The target is orotate phosphoribosyltransferase from a Flavobacteriales bacterium.

Target sequence: MSLIKSQTVTINKSNKEVFNFISDFNNFASLMPSQVDDIKITQDSCSFSIQGMPTIKLKIFERKPYSSVKMKNEDGKLPFNLLCSLKNINETQCIAQFHFDAELNSMMKMMLAKPLANFLNLLAGKLKEIK

Starting minibinder sequence: MSSRRRLRRLARPFFSLIALAYYVLQAPDTFSSMSPEDAREEVERIARRLMRWFEEVEEEEEEEEQ

Predicted starting complex, target first:
Amino acid sequence: MSLIKSQTVTINKSNKEVFNFISDFNNFASLMPSQVDDIKITQDSCSFSIQGMPTIKLKIFERKPYSSVKMKNEDGKLPFNLLCSLKNINETQCIAQFHFDAELNSMMKMMLAKPLANFLNLLAGKLKEIK
Amino acid sequence: MSSRRRLRRLARPFFSLIALAYYVLQAPDTFSSMSPEDAREEVERIARRLMRWFEEVEEEEEEEEQ
Repeated sequence: MSLIKSQTVTINKSNKEVFNFISDFNNFASLMPSQVDDIKITQDSCSFSIQGMPTIKLKIFERKPYSSVKMKNEDGKLPFNLLCSLKNINETQCIAQFHFDAELNSMMKMMLAKPLANFLNLLAGKLKEIK
Repeated sequence: MSSRRRLRRLARPFFSLIALAYYVLQAPDTFSSMSPEDAREEVERIARRLMRWFEEVEEEEEEEEQ
């Protein structure tokens, strides 16, 4: 229902290269801090636990080569989606944007919109840095 | 700076985002009992803690790998 978006970013990689990277959670497997518990990663899914918090489970729900990857939580009371959308520019560049989508009431949107947008913008900025 | 280090810098905001979403969305009654300003401040506090936590752990692991 409610949608929170990152700014768009231009990446100096083709949309195919970026799509292939984000479509495979194994690309993140070695990046998990060792203090994160119960790490289980496959190409399509990721689960882990942060100190004192419930286990978090994500699954890639939809892949549209080479324009988007959509992830969702596998359990939980209130479902959410994280979408990375990609637009082709040329063989060496694409445009990316992250979208967070969940059913948020007015109060939750007020609480979450700014911090989620900040993290989405950081994520988009860091995606530009992959080589 | 290595490609591995740049990938860790990508992972930090991603996992912090997911953890924040999970924590807040799985406990809506906790936040609905607060004033809107108190709830917003609490969410921001949690977000800062998550980002610091991942940053500190990743820095420690990078030093050990040098």

Every structure and binding outcome here comes from computation, and none has been measured.

## Variant 1: F14W

In this model, F14W appears to leave the binder worse at binding the target. Binder F14, on helix 1, sits in a hydrophobic pocket formed by target F25, L58, M71, L82 and L123. With tryptophan there, the binder cannot be placed reliably, perhaps because the larger double ring overfills the pocket. The starting design remains the parent sequence, the best so far and the basis for the next variant.

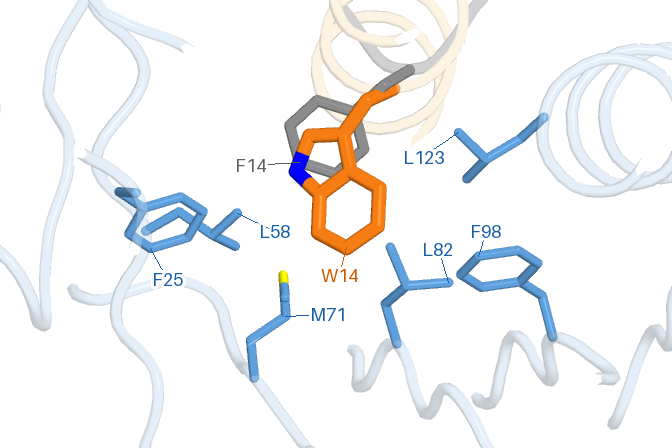
F14W beside target F25, L58, M71, L82 and L123, with the old side chain gray, the new one orange and target residues blue. In every panel, a dashed line is a polar contact in that particular model; the text counts only contacts that most of the models share.

## Variant 2: Y22S

Once Y22S is in place, the binder is predicted to bind more tightly. The helix 1 tyrosine lies against target I56, N73 and F80 and hydrogen bonds to D75 and the K57 backbone. Serine keeps only the I56 contact. Nearby, binder Q26 loses its hydrogen bond to the target K77 backbone, while binder L25 gains a backbone hydrogen bond with target L78. Removing the bulky ring may let this end of the helix settle more comfortably. Y22S is carried forward.

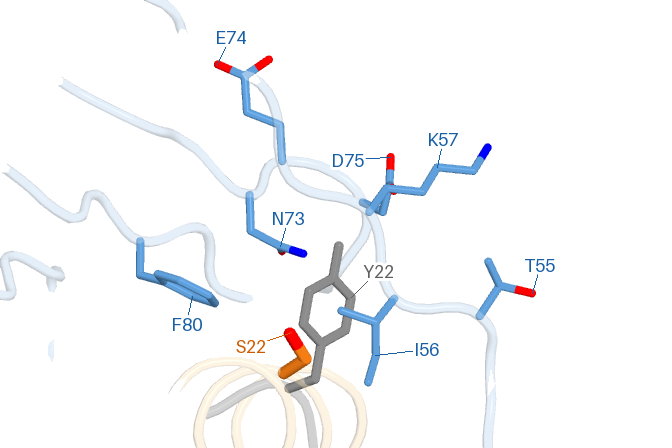
Y22S with target I56, K57, N73, D75 and F80.

## Variant 3: L10F, F15H and F54Q

The predicted binding verdict for L10F, F15H and F54Q together: improved. On helix 1, F10 keeps leucine's hydrophobic partners and also reaches target F98, while H15 retains target M32 and F48 but loses F28. On helix 3, Q54 gives up target P33 and only grazes L122. Better filling of the aromatic pocket around binder F10 is a plausible reason, but no substitution can be credited alone. All three enter the parent sequence.

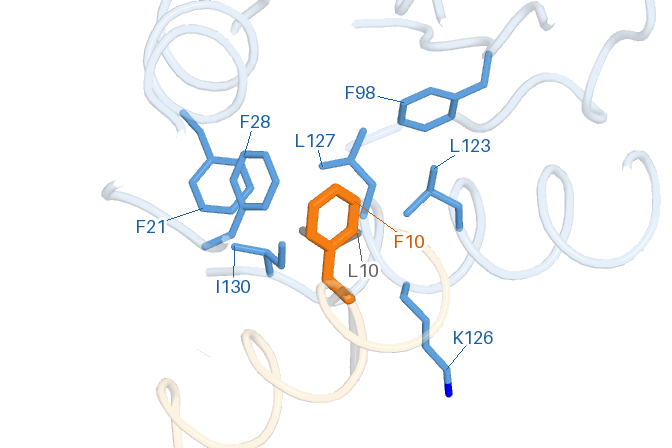
L10F among target F21, F28, F98, L123 and L127.

## Variant 4: S22E

In this model, S22E leaves binding no better or worse. In the current parent sequence, serine only brushes target I56 and F80. Glutamate rests against I56 and hydrogen bonds to target N73, but binder Q26 loses a hydrogen bond to the target T55 backbone. The gain and loss may cancel, and serine stays.

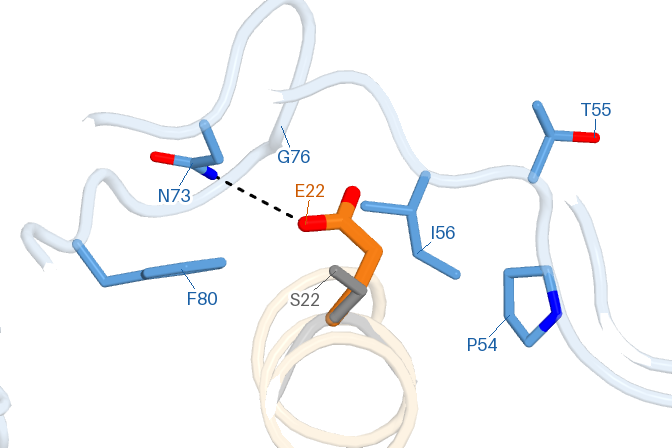
S22E near target T55, I56, N73 and F80.

## Variant 5: A11M, P13W and V43M

With A11M, P13W and V43M in place, the binder is predicted to bind far more loosely. In the parent sequence, binder A11 lies near target F28 and L31, binder P13 meets target L122 and L123, and binder V43 touches target M111. The variant has no dependable placement, so its contacts cannot be read. All three side chains grow, which suggests crowding without showing where. None is kept.

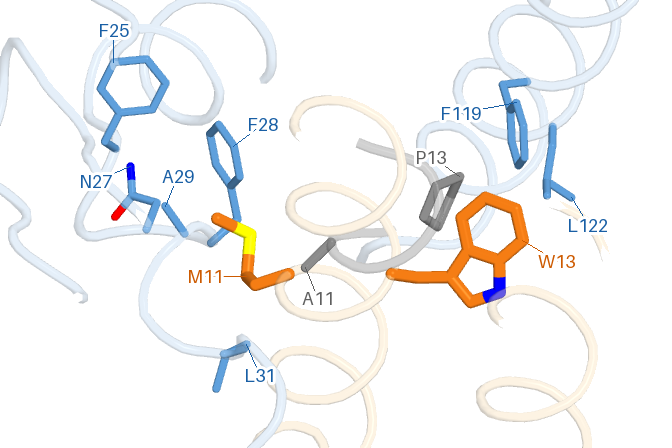
P13W and A11M laid onto the parent sequence's pose, with target F28, L31, F119 and L122.

## Variant 6: H15M

The computed binding verdict for H15M: improved. Histidine touches target M32 and F48, and methionine keeps both while extending to P33 and V36. A flexible, nonpolar chain probably suits this greasy patch better than a polar ring does. H15M is carried forward, showing why a substitution inherited in a successful group is worth revisiting alone.

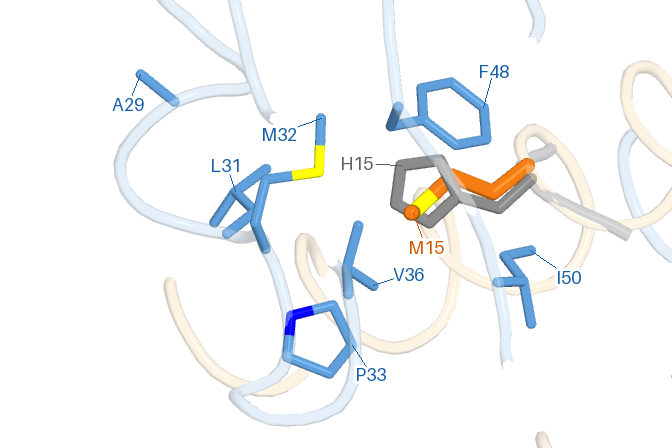
H15M with target M32, P33, V36 and F48.

## Variant 7: F31I

In this model, F31I appears to make the binder worse at binding. Both side chains touch target M111 from helix 2. Elsewhere, binder A11 loses target L31 and binder W53 gains a hydrogen bond to target Q35. These contacts do not clearly explain the decline, though aromatic rings often interact favorably with methionine sulfur. Binder F31 stays.

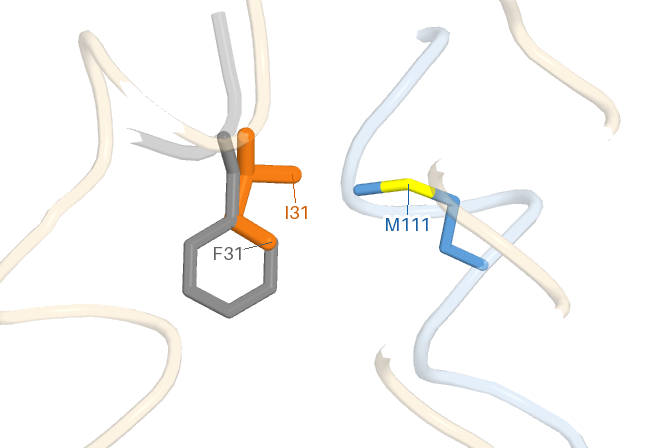
F31I beside target M111.

## Variant 8: R8M, L17M and R49V

Once R8M, L17M and R49V are made, predicted binding is far looser. On helix 1, M8 still touches target L31, and M17 adds target L116 to leucine's contacts. On helix 3, R49 hydrogen bonds to the target Q51 backbone and leans on M53, whereas the short, nonpolar valine makes no lasting contact. That loss may matter, but it cannot be separated from the other substitutions. The parent sequence is unchanged.

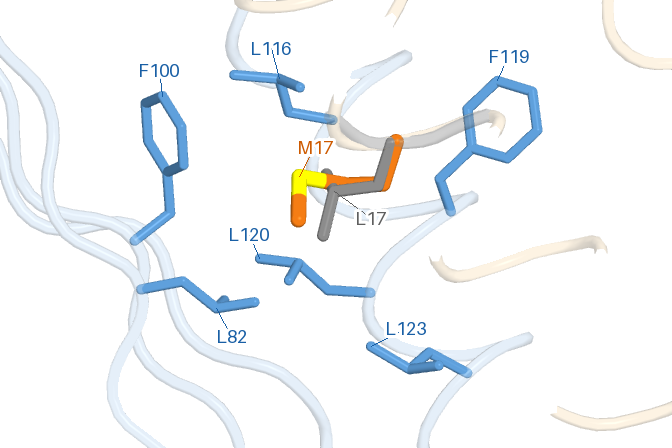
L17M among target L82, L116, F119 and L120.

## Variant 9: L50R

The modelled binding verdict for L50R: greatly worsened. Binder L50, on helix 3, rests against the target's I50. With arginine, no trustworthy arrangement of the complex emerges. A likely reason is the cost of pushing a long, charged side chain into a hydrophobic contact, away from water. Leucine stays.

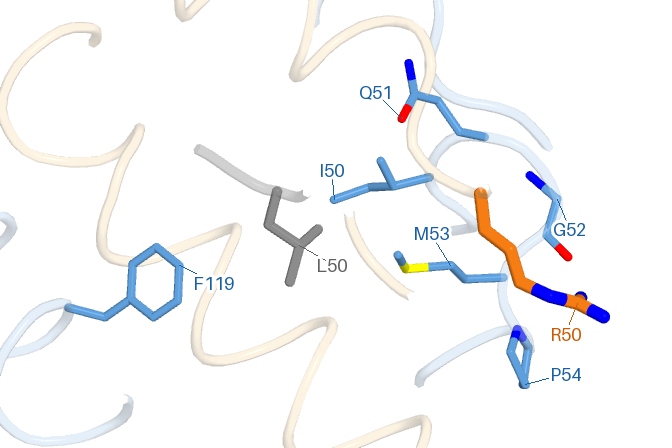
L50R laid onto the parent sequence's pose, with target I50, Q51, M53 and F119.

## Variant 10: A11L

In this model, A11L appears to leave the binder better at binding. Alanine on helix 1 touches target F28 and L31, and leucine also reaches M32, apparently filling spare hydrophobic space. The position can therefore accept a larger side chain, which the grouped substitutions of variant 5 could not reveal. A11L joins the parent sequence.

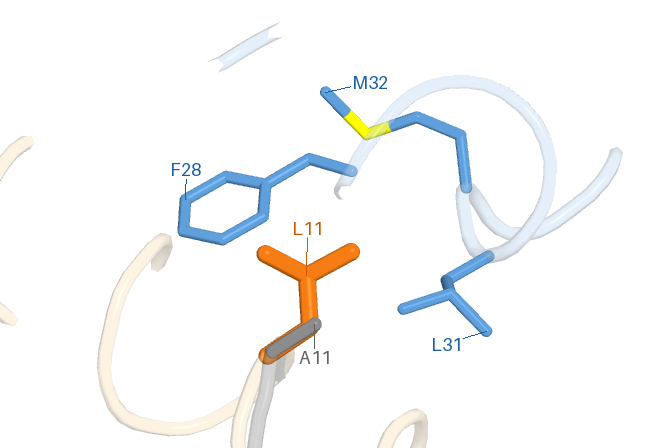
A11L with target F28, L31 and M32.

## Variant 11: P13A, S32M and W53F

With P13A, S32M and W53F in place, the binder is expected to bind more tightly. Binder A13 keeps proline's contacts with target L122, L123 and K126, and may steady helix 1 by supplying the backbone hydrogen bond donor that proline lacks. On helix 2, M32 reaches target N105 and M107, where serine has no stable partner. On helix 3, F53 keeps target P33, I50 and Q51 and adds Q35 and V36. Any of these could contribute, and all three are carried forward.

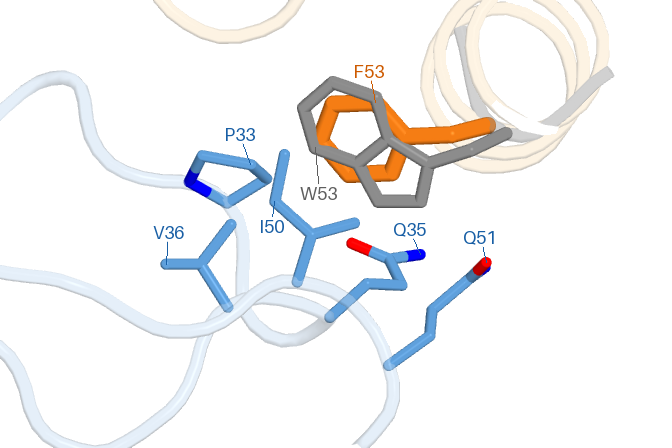
W53F with target P33, Q35, V36, I50 and Q51.

## Variant 12: Q26E

In this model, Q26E makes binding neither better nor worse. Glutamine, at the end of helix 1, lies against target D75 and G76, while glutamate only skims G76 and K77. Binder S22 also loses a hydrogen bond that it now makes to target D75 in the parent sequence. These polar contacts seem to contribute little, and glutamine is retained.

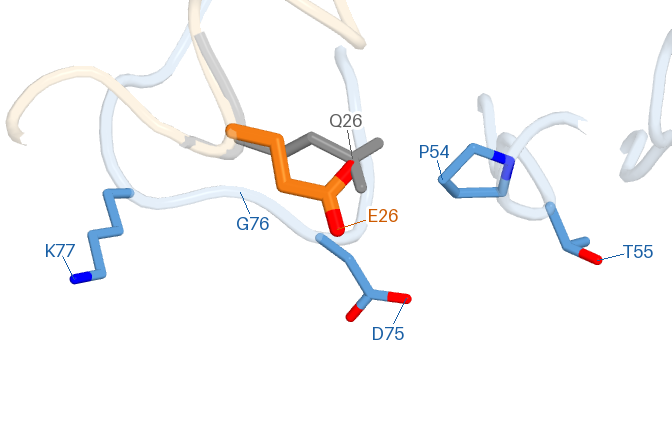
Q26E near target D75, G76 and K77.

## Variant 13: L7Q

Once L7Q is made, the binder is predicted to bind about as before. Leucine, early in helix 1, touches target F21, L31 and I130, and glutamine keeps the first two. The site may be exposed enough for the amide to stay in water while its carbon chain meets the target. With no clear gain, leucine stays.

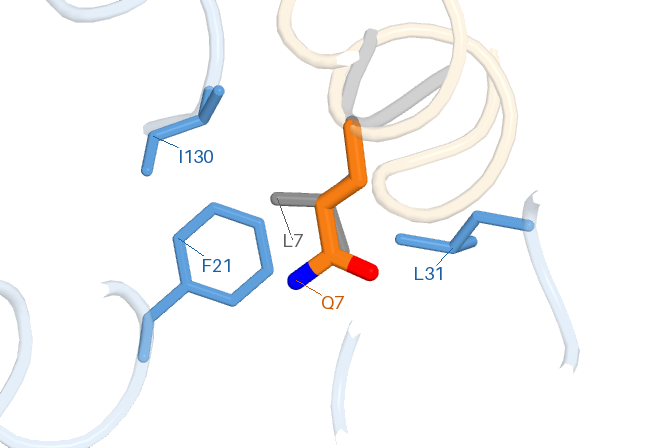
L7Q with target F21, L31 and I130.

## Variant 14: L25F, R40E and V43Y

The predicted binding verdict for L25F, R40E and V43Y: worsened. Binder F25 loses target M108 but adds P79, F100, A102, L104 and a backbone hydrogen bond with K77. On helix 3, E40 keeps target M111 despite the reversed charge, and Y43 adds target L112. Meanwhile, binder S22 loses its bond to target D75, and binder Y23 leaves target P54 and I56. The larger rings may displace their neighbors, so extra contacts need not mean a better fit. The group is dropped.

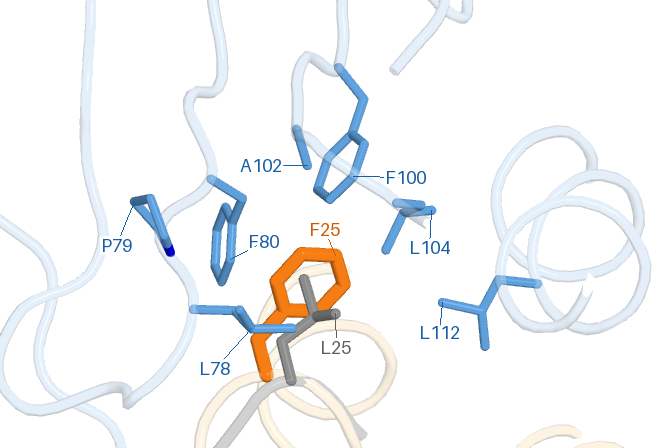
L25F among target L78, P79, F80, F100, L104 and L112.

## Variant 15: I18T, Y23A and P28A

In this model, I18T, Y23A and P28A together leave binding about the same. Binder T18 keeps target L58 but loses F80, binder A23 largely withdraws from target M53, P54 and I56, and binder A28 trades target K77 for M108. New contacts elsewhere, including binder A19 against target I56, may compensate for the smaller side chains. The parent sequence stands.

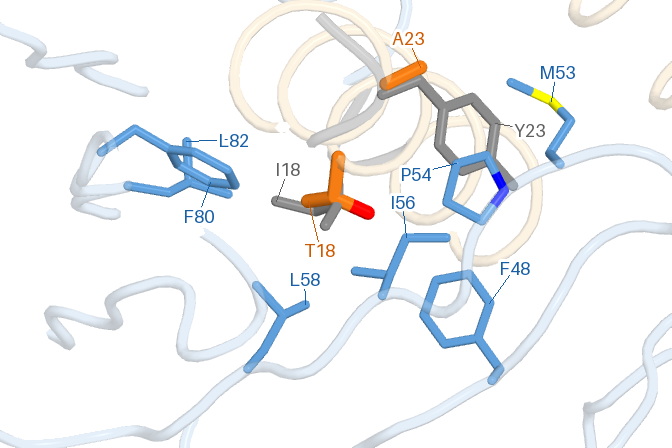
I18T and Y23A with target M53, P54, I56, L58 and F80.

## Variant 16: L25M

With L25M in place, the binder is expected to bind much as before. Methionine keeps target L78, F80 and M108 and exchanges L112 for L104. Its backbone still hydrogen bonds with target L78 and now also with K77, while binder S22 loses its bond to target D75. Two nonpolar chains of similar size seem to serve equally here, and leucine is kept.

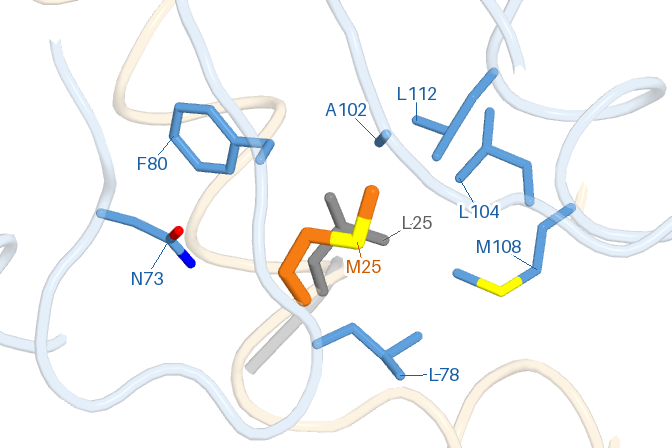
L25M with target L78, F80, L104, M108 and L112.

## Variant 17: F31L

The computed binding verdict for F31L: worsened. Leucine still touches target M111, but binder L25 loses target M108 and binder V43 loses target P115. Isoleucine and leucine have now both fallen short here, suggesting that the ring offers more than hydrophobicity, perhaps a better fit to M111 or support for neighboring binder helices. Phenylalanine stays.

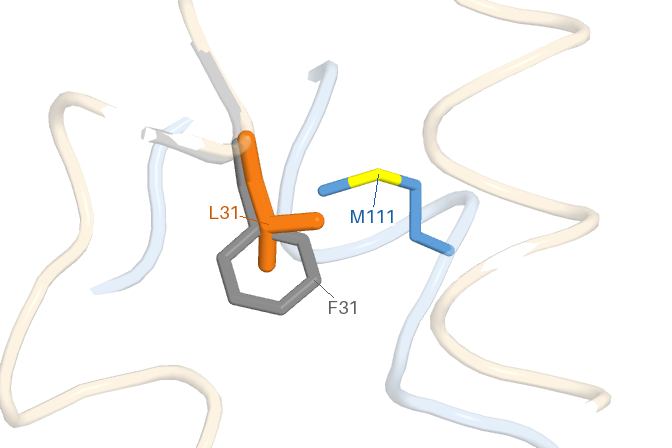
F31L beside target M111.

## Variant 18: L7Q, M51L and Q54I

In this model, L7Q, M51L and Q54I appear to leave the binder worse at binding. Binder Q7 keeps leucine's partners. On helix 3, L51 holds target F119 but loses L122, and I54 settles against F119, which glutamine only grazes. Because L7Q alone is neutral, suspicion falls on the helix 3 substitutions or on the combination. None is carried forward.

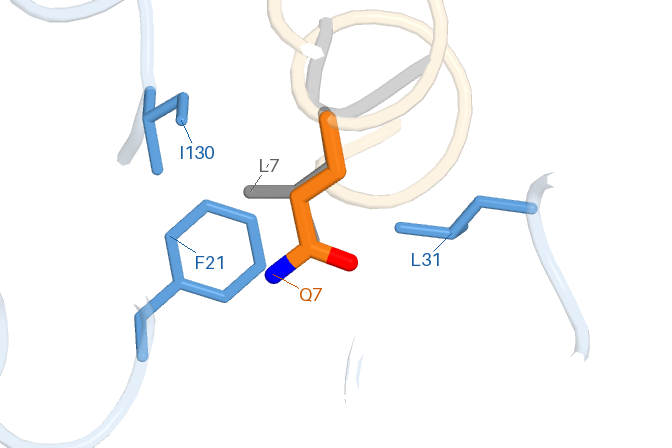
L7Q beside target F21, L31 and I130.

## Variant 19: R9A, I18T and P28A

Once R9A, I18T and P28A are made, the binder is predicted to bind far more loosely. Binder A9 contacts target K126, which arginine only brushes. Binder T18 keeps target L58 and F80, and binder A28 moves from target K77 and L78 to M108. Binder R4, R8 and L11 lose contacts with target S30, L31 and M32 respectively, hinting that helix 1 shifts. The contrast with variant 15 points toward R9A, but does not isolate it, since that variant also carries Y23A. The parent sequence is retained.

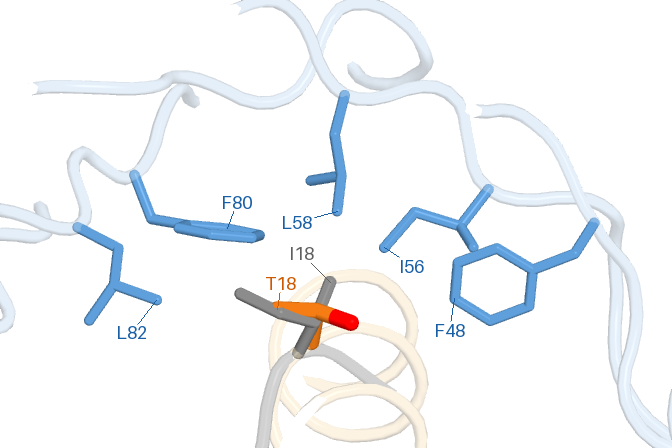
I18T among target F48, I56, L58, F80 and L82.

## The final design

The best design is variant 11, whose predicted binding is far better than that of the starting sequence and whose interface is modelled with confidence. It carries L10F, A11L, P13A, F15M (by way of histidine), Y22S, S32M, W53F and F54Q.

Final sequence: MSSRRRLRRFLRAFMSLIALASYVLQAPDTFMSMSPEDAREEVERIARRLMRFQEEVEEEEEEEEQ

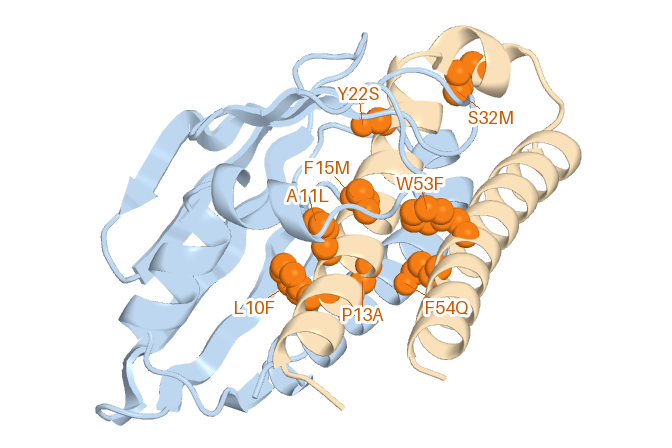
The whole final complex, with the target pale blue, the binder pale orange and side chains that differ from the start as orange spheres.

## What the target wants

The predictions favor a binder that lays a hydrophobic face of helix 1 into the target's broad nonpolar site. Phenylalanines at binder positions 10 and 14 occupy pockets around target F21, F25 and L123. Leucine at 11 and methionine at 15 cover the patch around target M32, while binder L17, I18, L20, A21 and L25 continue the interface across target F80, L82 and F119. Position 22 does better with serine or glutamate than with tyrosine. Binder positions 7, 25 and 26 tolerate glutamine, methionine and glutamate respectively.

On helix 2, the predictions favor phenylalanine at 31 against target M111. On helix 3, they favor leucine over arginine at 50, with binder R49, M51 and F53 flanking it against the target. Binder F10, A13, M32, F53 and Q54 belong to the best design, but their support comes only from grouped substitutions.

The clearest things to avoid in the binder are tryptophan at 14, isoleucine or leucine at 31, and arginine at 50. Enlarging 11, 13 and 43 together is also strongly disfavored, as are the tested groups that remove R9 or R49. Overall, predicted binding seems to depend more on side chains that fit their surroundings than on added bulk or extra hydrogen bonds.